# Fitting an antibody to barstar's mixed surface

How does an antibody grip a surface where charged groups, aromatic rings and exposed backbone lie side by side? This site on barstar, the bacterial inhibitor of barnase, poses that problem: covering greasy atoms is generally favorable, but polar atoms that lose their water need new partners. All structures and binding effects described here are computed predictions, and none has been measured.

Barstar sequence: MDERREAIEIDLSAVTTPGELHTVLASALGFPDFYGRNWAAFWDAITGLVEMPRRLRLVGWAGFAAQLPDEARHLRGCLADALTQFPEWSAAVEAVEPSTAPDDGGW

Starting antibody Fv: VH: QVQLVQSGAEVKKPGASVKVSCKGSGYDIELYYIHWVRQAPGQRLEWIGEIDFYNGETKYNQKFKGRVTLTVDISASTAYMELSSLRSEDTAVYYCARLIGRRSFDIWGQGTLVTVSS VL: DVVMTQSPLSLPVTPGEPASISCRSSQSLVYKFGRTFLNWYLQKPGQSPQLLIYGVSNRYSGVPDRFSGSGSGTDFTLKISRVEAEDVGVYYCMQTTRDPATFGQGTKVEIK

Numbering runs sequentially along each chain. Antibody residues are labelled heavy or light, and all others belong to barstar. Each mutant is made from, and compared with, the template, meaning the best design so far.

## 1. Heavy R103K

Problem: Can lysine stand in for arginine in CDR-H3?

Solution: Heavy R103K is expected to hurt. Heavy Arg103 forms a salt bridge with barstar's Asp44 and rests against Leu49, whereas the mutant has no reliable predicted placement. Lysine keeps the charge, so arginine's reach and flat, hydrogen-bonding tip probably matter too.

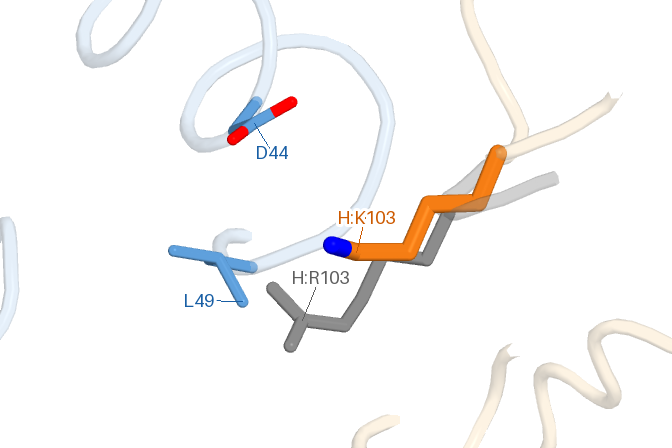
Heavy R103K beside barstar's Asp44 and Leu49, with the old side chain gray, the new one orange and target residues blue. Each close-up shows one of several predicted models, with close polar atoms joined by dashes; only those that persist from model to model count as bonds in the text.

## 2. Heavy L31W + light T97L

Problem: What happens with a large ring in CDR-H1 and a greasier residue in CDR-L3?

Solution: Heavy L31W + light T97L is expected to help, and becomes the template. Heavy Trp31 keeps leucine's contacts with Trp39, His74 and Cys78, extends to Trp43, Gly77 and Asp81, and hydrogen-bonds to Asp81. Light position 97 makes no steady contact before or after. The tryptophan's broader coverage is a plausible explanation, though the mutations are not tested separately.

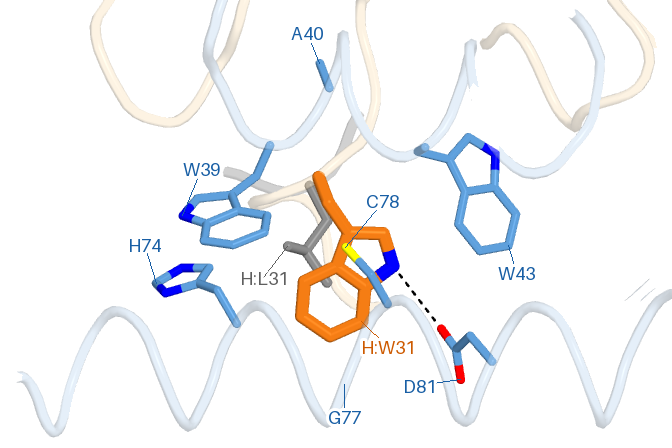
Heavy L31W among barstar's Trp39, Trp43, His74, Cys78 and Asp81.

## 3. Heavy I100R

Problem: Does a longer, charged side chain suit heavy position 100 in CDR-H3?

Solution: Heavy I100R is expected to help and is carried forward. The backbone hydrogen bond to Trp43 remains, and the arginine adds packing against Phe86, perhaps because it reaches farther than isoleucine.

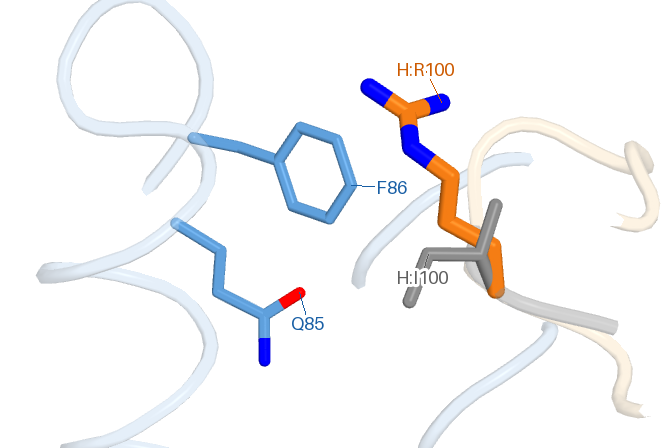
Heavy I100R near barstar's Gln85 and Phe86.

## 4. Heavy D52V

Problem: Can nonpolar valine replace an aspartate in CDR-H2?

Solution: Heavy D52V is expected to hurt badly. Both side chains lie against Asn38 and Ala40, so the local contacts explain little. Elsewhere, heavy Tyr54 trades His74 for Asn38 and the Trp39 backbone, and heavy Trp31 loses its hydrogen bond to Asp81. Valine may disturb how the neighboring loops sit.

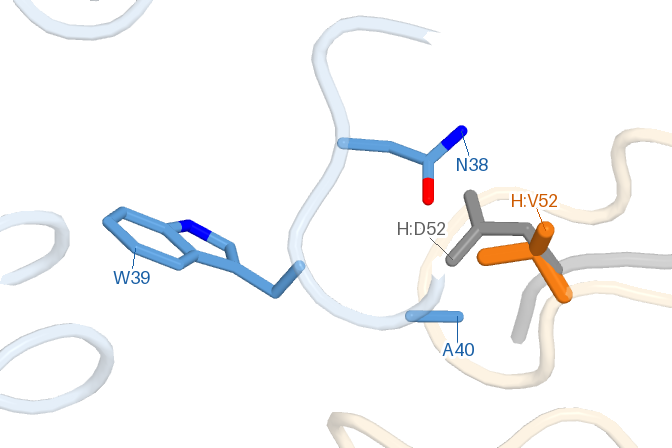
Heavy D52V beside barstar's Asn38, Trp39 and Ala40.

## 5. Heavy W31D + heavy R103F

Problem: What if CDR-H1 trades a ring for a charge while CDR-H3 does the reverse?

Solution: Together, heavy W31D + heavy R103F are expected to hurt. The tryptophan's broad packing gives way to a hydrogen bond with His74. Phenylalanine only grazes Asp44 and cannot replace the salt bridge. Either loss could contribute.

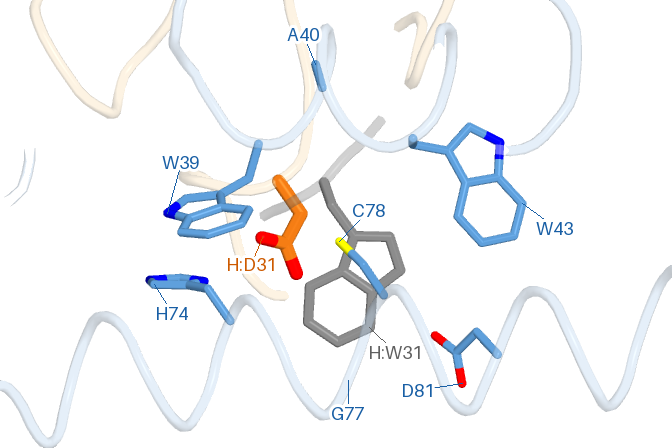
Heavy W31D among barstar's Trp39, Trp43, His74, Cys78 and Asp81.

## 6. Heavy R103I + light Y31N

Problem: How do shorter side chains in CDR-H3 and CDR-L1 fare?

Solution: Heavy R103I + light Y31N is expected to hurt greatly. In the template, both original residues touch Leu49, and heavy Arg103 also pairs with Asp44. The mutant's binding arrangement is uncertain, and this pair alone cannot show which mutation is responsible.

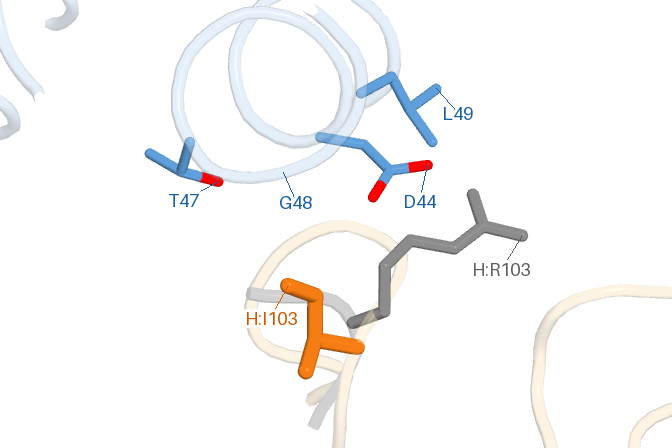
Heavy R103I, laid onto the template's pose, near barstar's Asp44, Thr47, Gly48 and Leu49.

## 7. Heavy R103I

Problem: What does the isoleucine do by itself?

Solution: Alone, heavy R103I is still expected to hurt greatly. No convincing complex emerges even with light Tyr31 intact. A short hydrocarbon cannot offer Asp44 a salt bridge, which likely accounts for much of the penalty.

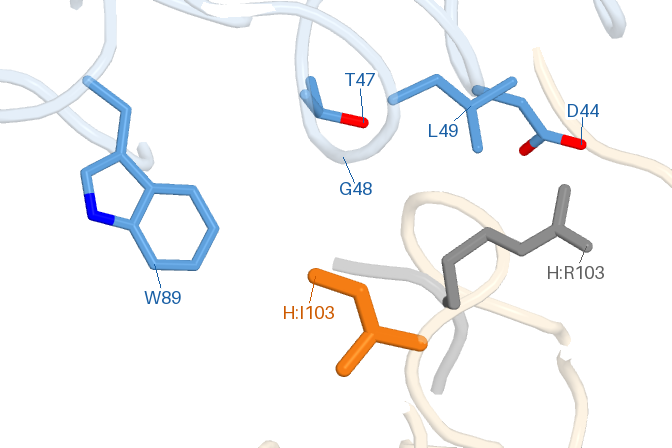
Heavy R103I with barstar's Asp44, Thr47, Gly48, Leu49 and Trp89.

## 8. Heavy D52T

Problem: Is polar, uncharged threonine a match for heavy position 52?

Solution: Heavy D52T is expected to hurt severely. Threonine only brushes Asn38 and Ala40, where aspartate packs. As with valine, heavy Trp31 loses its Asp81 hydrogen bond and heavy Tyr54 leaves His74. Both replacements branch near the backbone and lack a charge, so either feature may be at fault.

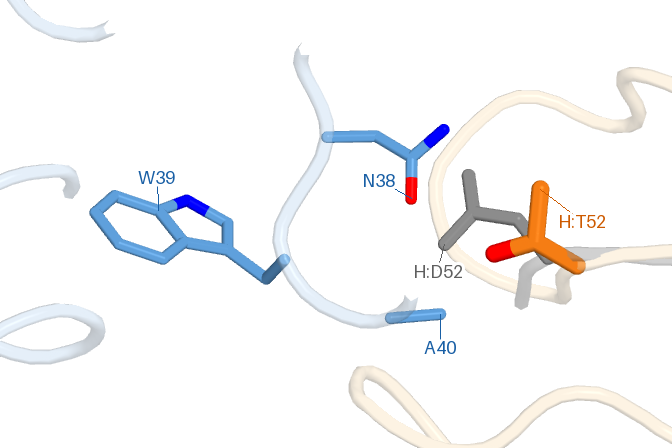
Heavy D52T next to barstar's Asn38, Trp39 and Ala40.

## 9. Heavy D52M + light F37I

Problem: What about flexible methionine in CDR-H2, paired with isoleucine in CDR-L1?

Solution: Heavy D52M + light F37I is expected to hurt a great deal. In the template, heavy Asp52 meets Asn38 and Ala40, while light Phe37 covers Gly48 and Leu49. The mutant cannot be placed with confidence. This fits a preference for aspartate, but the missing ring may also count.

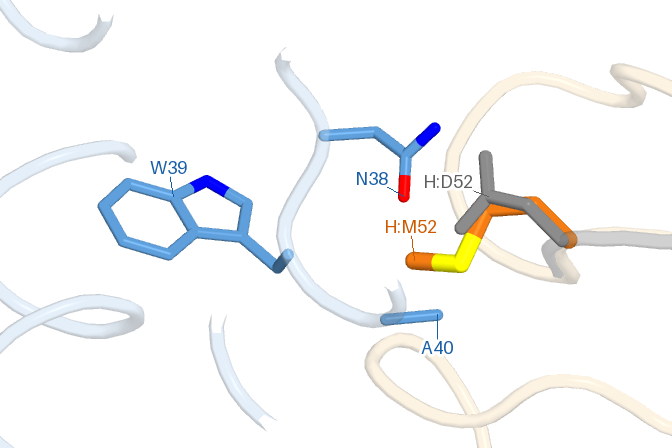
Heavy D52M near barstar's Asn38, Trp39 and Ala40.

## 10. Heavy R103Y

Problem: Can tyrosine, with a flat ring and a hydroxyl, do arginine's job?

Solution: Heavy R103Y is expected to hurt sharply. It removes the arginine that engages Asp44 and Leu49, and no dependable pose results. Size and a hydrogen-bond donor are apparently insufficient opposite this carboxylate.

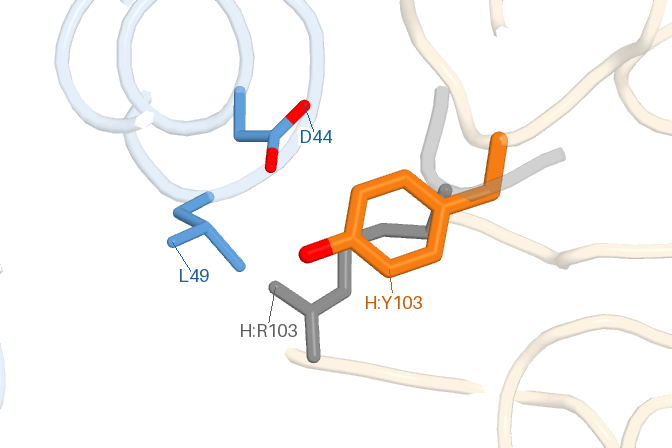
Heavy R103Y beside barstar's Asp44 and Leu49.

## 11. Heavy L99A + heavy R103I

Problem: What happens when that isoleucine comes with a smaller CDR-H3 neighbor?

Solution: Heavy L99A + heavy R103I is expected to hurt. Both original residues press against Asp44. In the mutant, the salt bridge is gone and the antibody shifts, with alanine skimming Ala40 and isoleucine skimming Trp43, Asp44 and Thr47. The contacts do not explain why the penalty is milder than for heavy R103I alone.

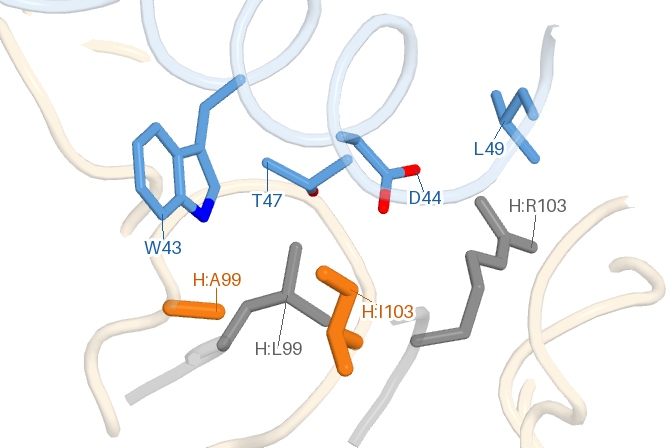
Heavy L99A + heavy R103I with barstar's Trp43, Asp44, Thr47 and Leu49.

## 12. Heavy Y33I

Problem: Can a branched hydrocarbon replace this CDR-H1 tyrosine?

Solution: Heavy Y33I is expected to hurt badly. Heavy Tyr33 lies over Ala40 and Ala41, and without it the predicted complex is unreliable. These small helix residues may offer a shallow surface that a ring covers better.

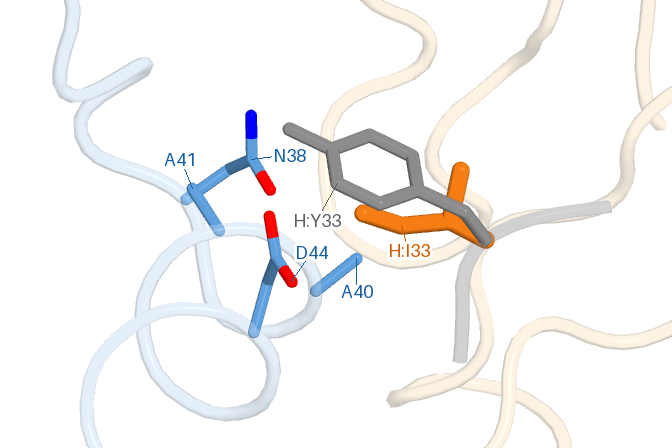
Heavy Y33I, laid onto the template's pose, near barstar's Asn38, Ala40, Ala41 and Asp44.

## 13. Heavy R100W + light R35M

Problem: What if arginines in CDR-H3 and CDR-L1 both become hydrophobic?

Solution: Heavy R100W + light R35M is expected to help, and both enter the template. Heavy Trp100 lacks the earlier backbone bond to Trp43, but keeps Phe86 and adds packing and a hydrogen bond with Gln85. Light Met35 rests on Val50 and Glu51, replacing arginine's hydrogen bonds to the backbone of Gly48 and Val50. A net gain need not mean that both mutations contribute.

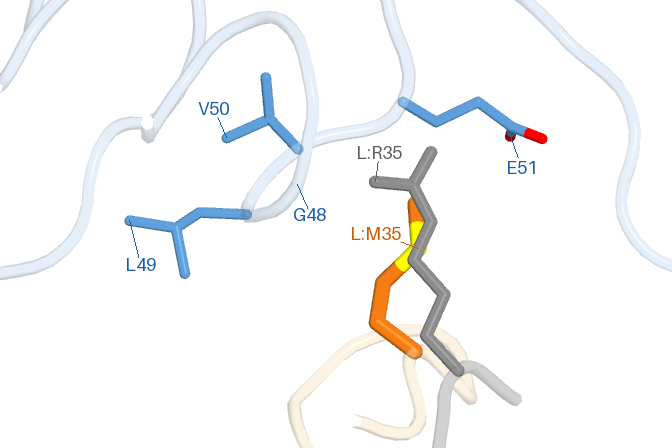
Light R35M along barstar's Gly48, Leu49, Val50 and Glu51.

## 14. Light Y31D

Problem: Does an acidic residue suit light position 31 in CDR-L1?

Solution: Light Y31D is expected to hurt severely. Tyrosine leans on Leu49, while the mutant has no trustworthy placement. Aspartate probably makes a poor partner for leucine, offering little nonpolar surface and a charge that prefers water.

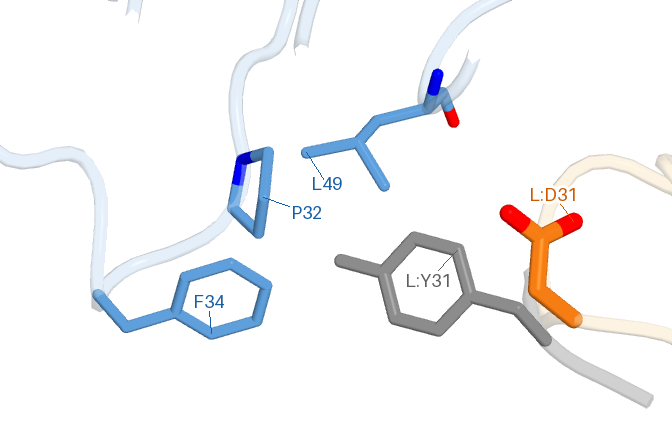
Light Y31D near barstar's Pro32, Phe34 and Leu49.

## 15. Heavy E30D + heavy R103Q

Problem: How does a shorter acid in CDR-H1 combine with a neutral amide in CDR-H3?

Solution: Heavy E30D + heavy R103Q is expected to hurt greatly. Heavy Asp30 preserves glutamate's salt bridge to Arg73 and its contacts with His74. Heavy Gln103 hydrogen-bonds to Asp44 but loses the salt bridge and the packing on Asp44 and Leu49. That makes glutamine the likelier cause, although neither mutation is isolated.

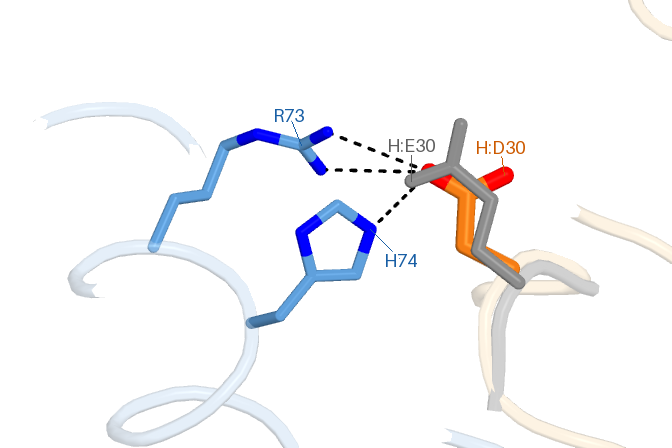
Heavy E30D beside barstar's Arg73 and His74.

## 16. Heavy Y32W + heavy Y54N

Problem: What follows from enlarging a CDR-H1 ring and removing one in CDR-H2?

Solution: The pair heavy Y32W + heavy Y54N is expected to hurt a great deal. Heavy Tyr32 touches Trp43 and hydrogen-bonds to Asp81 and Gln85, while heavy Tyr54 meets His74. The mutant's pose is too uncertain to distinguish crowding from lost contacts.

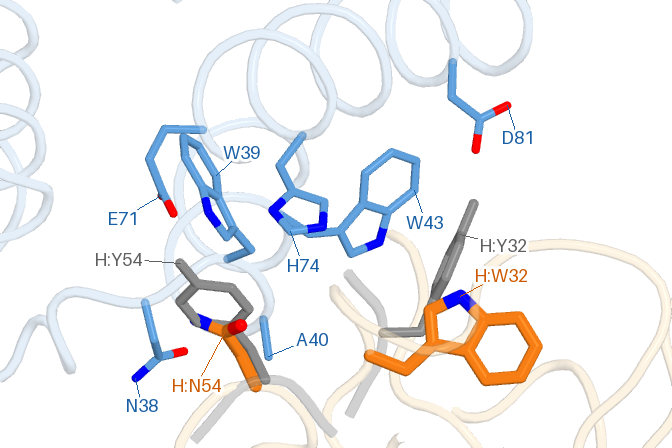
Heavy Y32W + heavy Y54N with barstar's Trp39, Trp43, Glu71, His74 and Asp81.

## 17. Light Y54I

Problem: Can a framework tyrosine give way to isoleucine?

Solution: Light Y54I is expected to hurt sharply. Isoleucine still touches Phe86 and Trp89, so the local contacts do not explain it. Farther off, heavy Glu30 loses its Arg73 salt bridge, and heavy Trp31 loses Trp43 packing and its Asp81 hydrogen bond. The tyrosine may help seat the antibody as a whole.

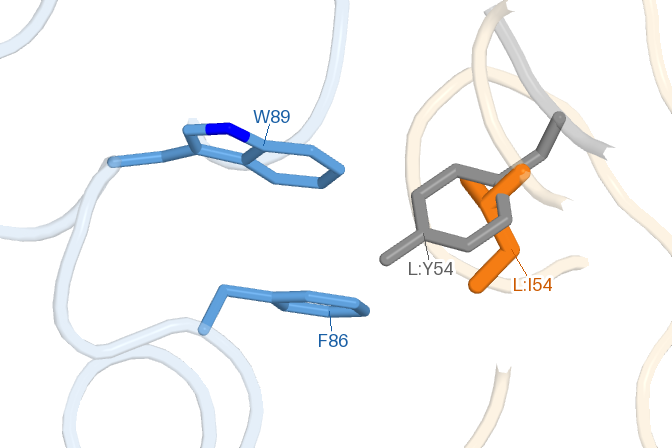
Light Y54I against barstar's Phe86 and Trp89.

## 18. Light M35R

Problem: With heavy Trp100 in place, what does returning light position 35 to arginine do?

Solution: Light M35R is expected to help and is kept. Methionine's packing on Val50 and Glu51 gives way to hydrogen bonds with the Gly48 and Val50 backbone, and light Phe33 regains Val50. This loop seems to prefer a hydrogen-bond donor, which implies that heavy R100W supplies the gain in mutant 13.

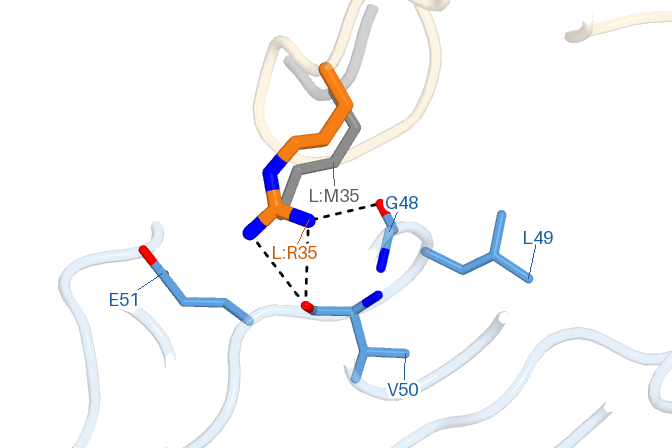
Light M35R along barstar's Gly48, Leu49, Val50 and Glu51.

## The resulting design

Mutant 18 is the best overall and is predicted to be far better than the start. It carries heavy L31W + heavy I100W + light T97L, and its interface is modelled with confidence.

Final sequence: VH: QVQLVQSGAEVKKPGASVKVSCKGSGYDIEWYYIHWVRQAPGQRLEWIGEIDFYNGETKYNQKFKGRVTLTVDISASTAYMELSSLRSEDTAVYYCARLWGRRSFDIWGQGTLVTVSS VL: DVVMTQSPLSLPVTPGEPASISCRSSQSLVYKFGRTFLNWYLQKPGQSPQLLIYGVSNRYSGVPDRFSGSGSGTDFTLKISRVEAEDVGVYYCMQTLRDPATFGQGTKVEIK

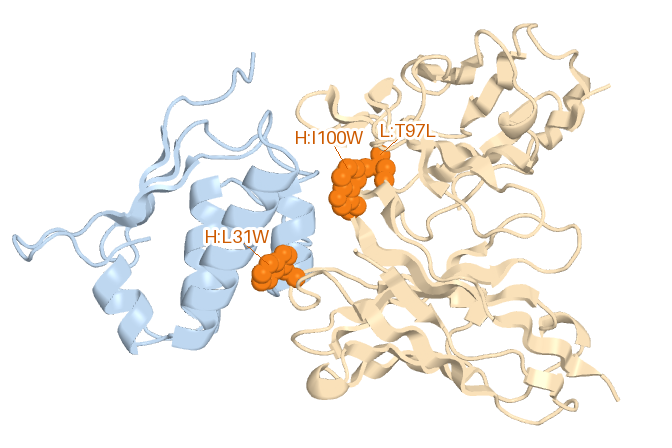
The whole final complex, with barstar pale blue, the antibody pale orange and side chains that differ from the start as orange spheres.

## What barstar wants from a binder

The predictions most consistently favor arginine at heavy position 103, pairing with barstar's Asp44 while lying against Leu49. Every mutant that replaces it fares worse, even with lysine. They also favor aspartate at heavy position 52, beside Asn38 and Ala40, and arginine at light position 35, bonding to the Gly48 and Val50 backbone.

Around these polar residues, the predictions favor broad aromatic side chains. Heavy Trp31 spreads across barstar's helices and bonds to Asp81, while heavy Trp100 meets Phe86 and bonds to Gln85. Tyrosine is preferred at heavy position 33 over Ala40 and Ala41, at light position 31 against Leu49, and at light position 54 against Trp89. Light Leu97 has no demonstrated role.

The predictions argue against trading these tyrosines for smaller side chains, putting an acid beside Leu49, placing valine or threonine at heavy position 52, or taking away Asp44's arginine partner.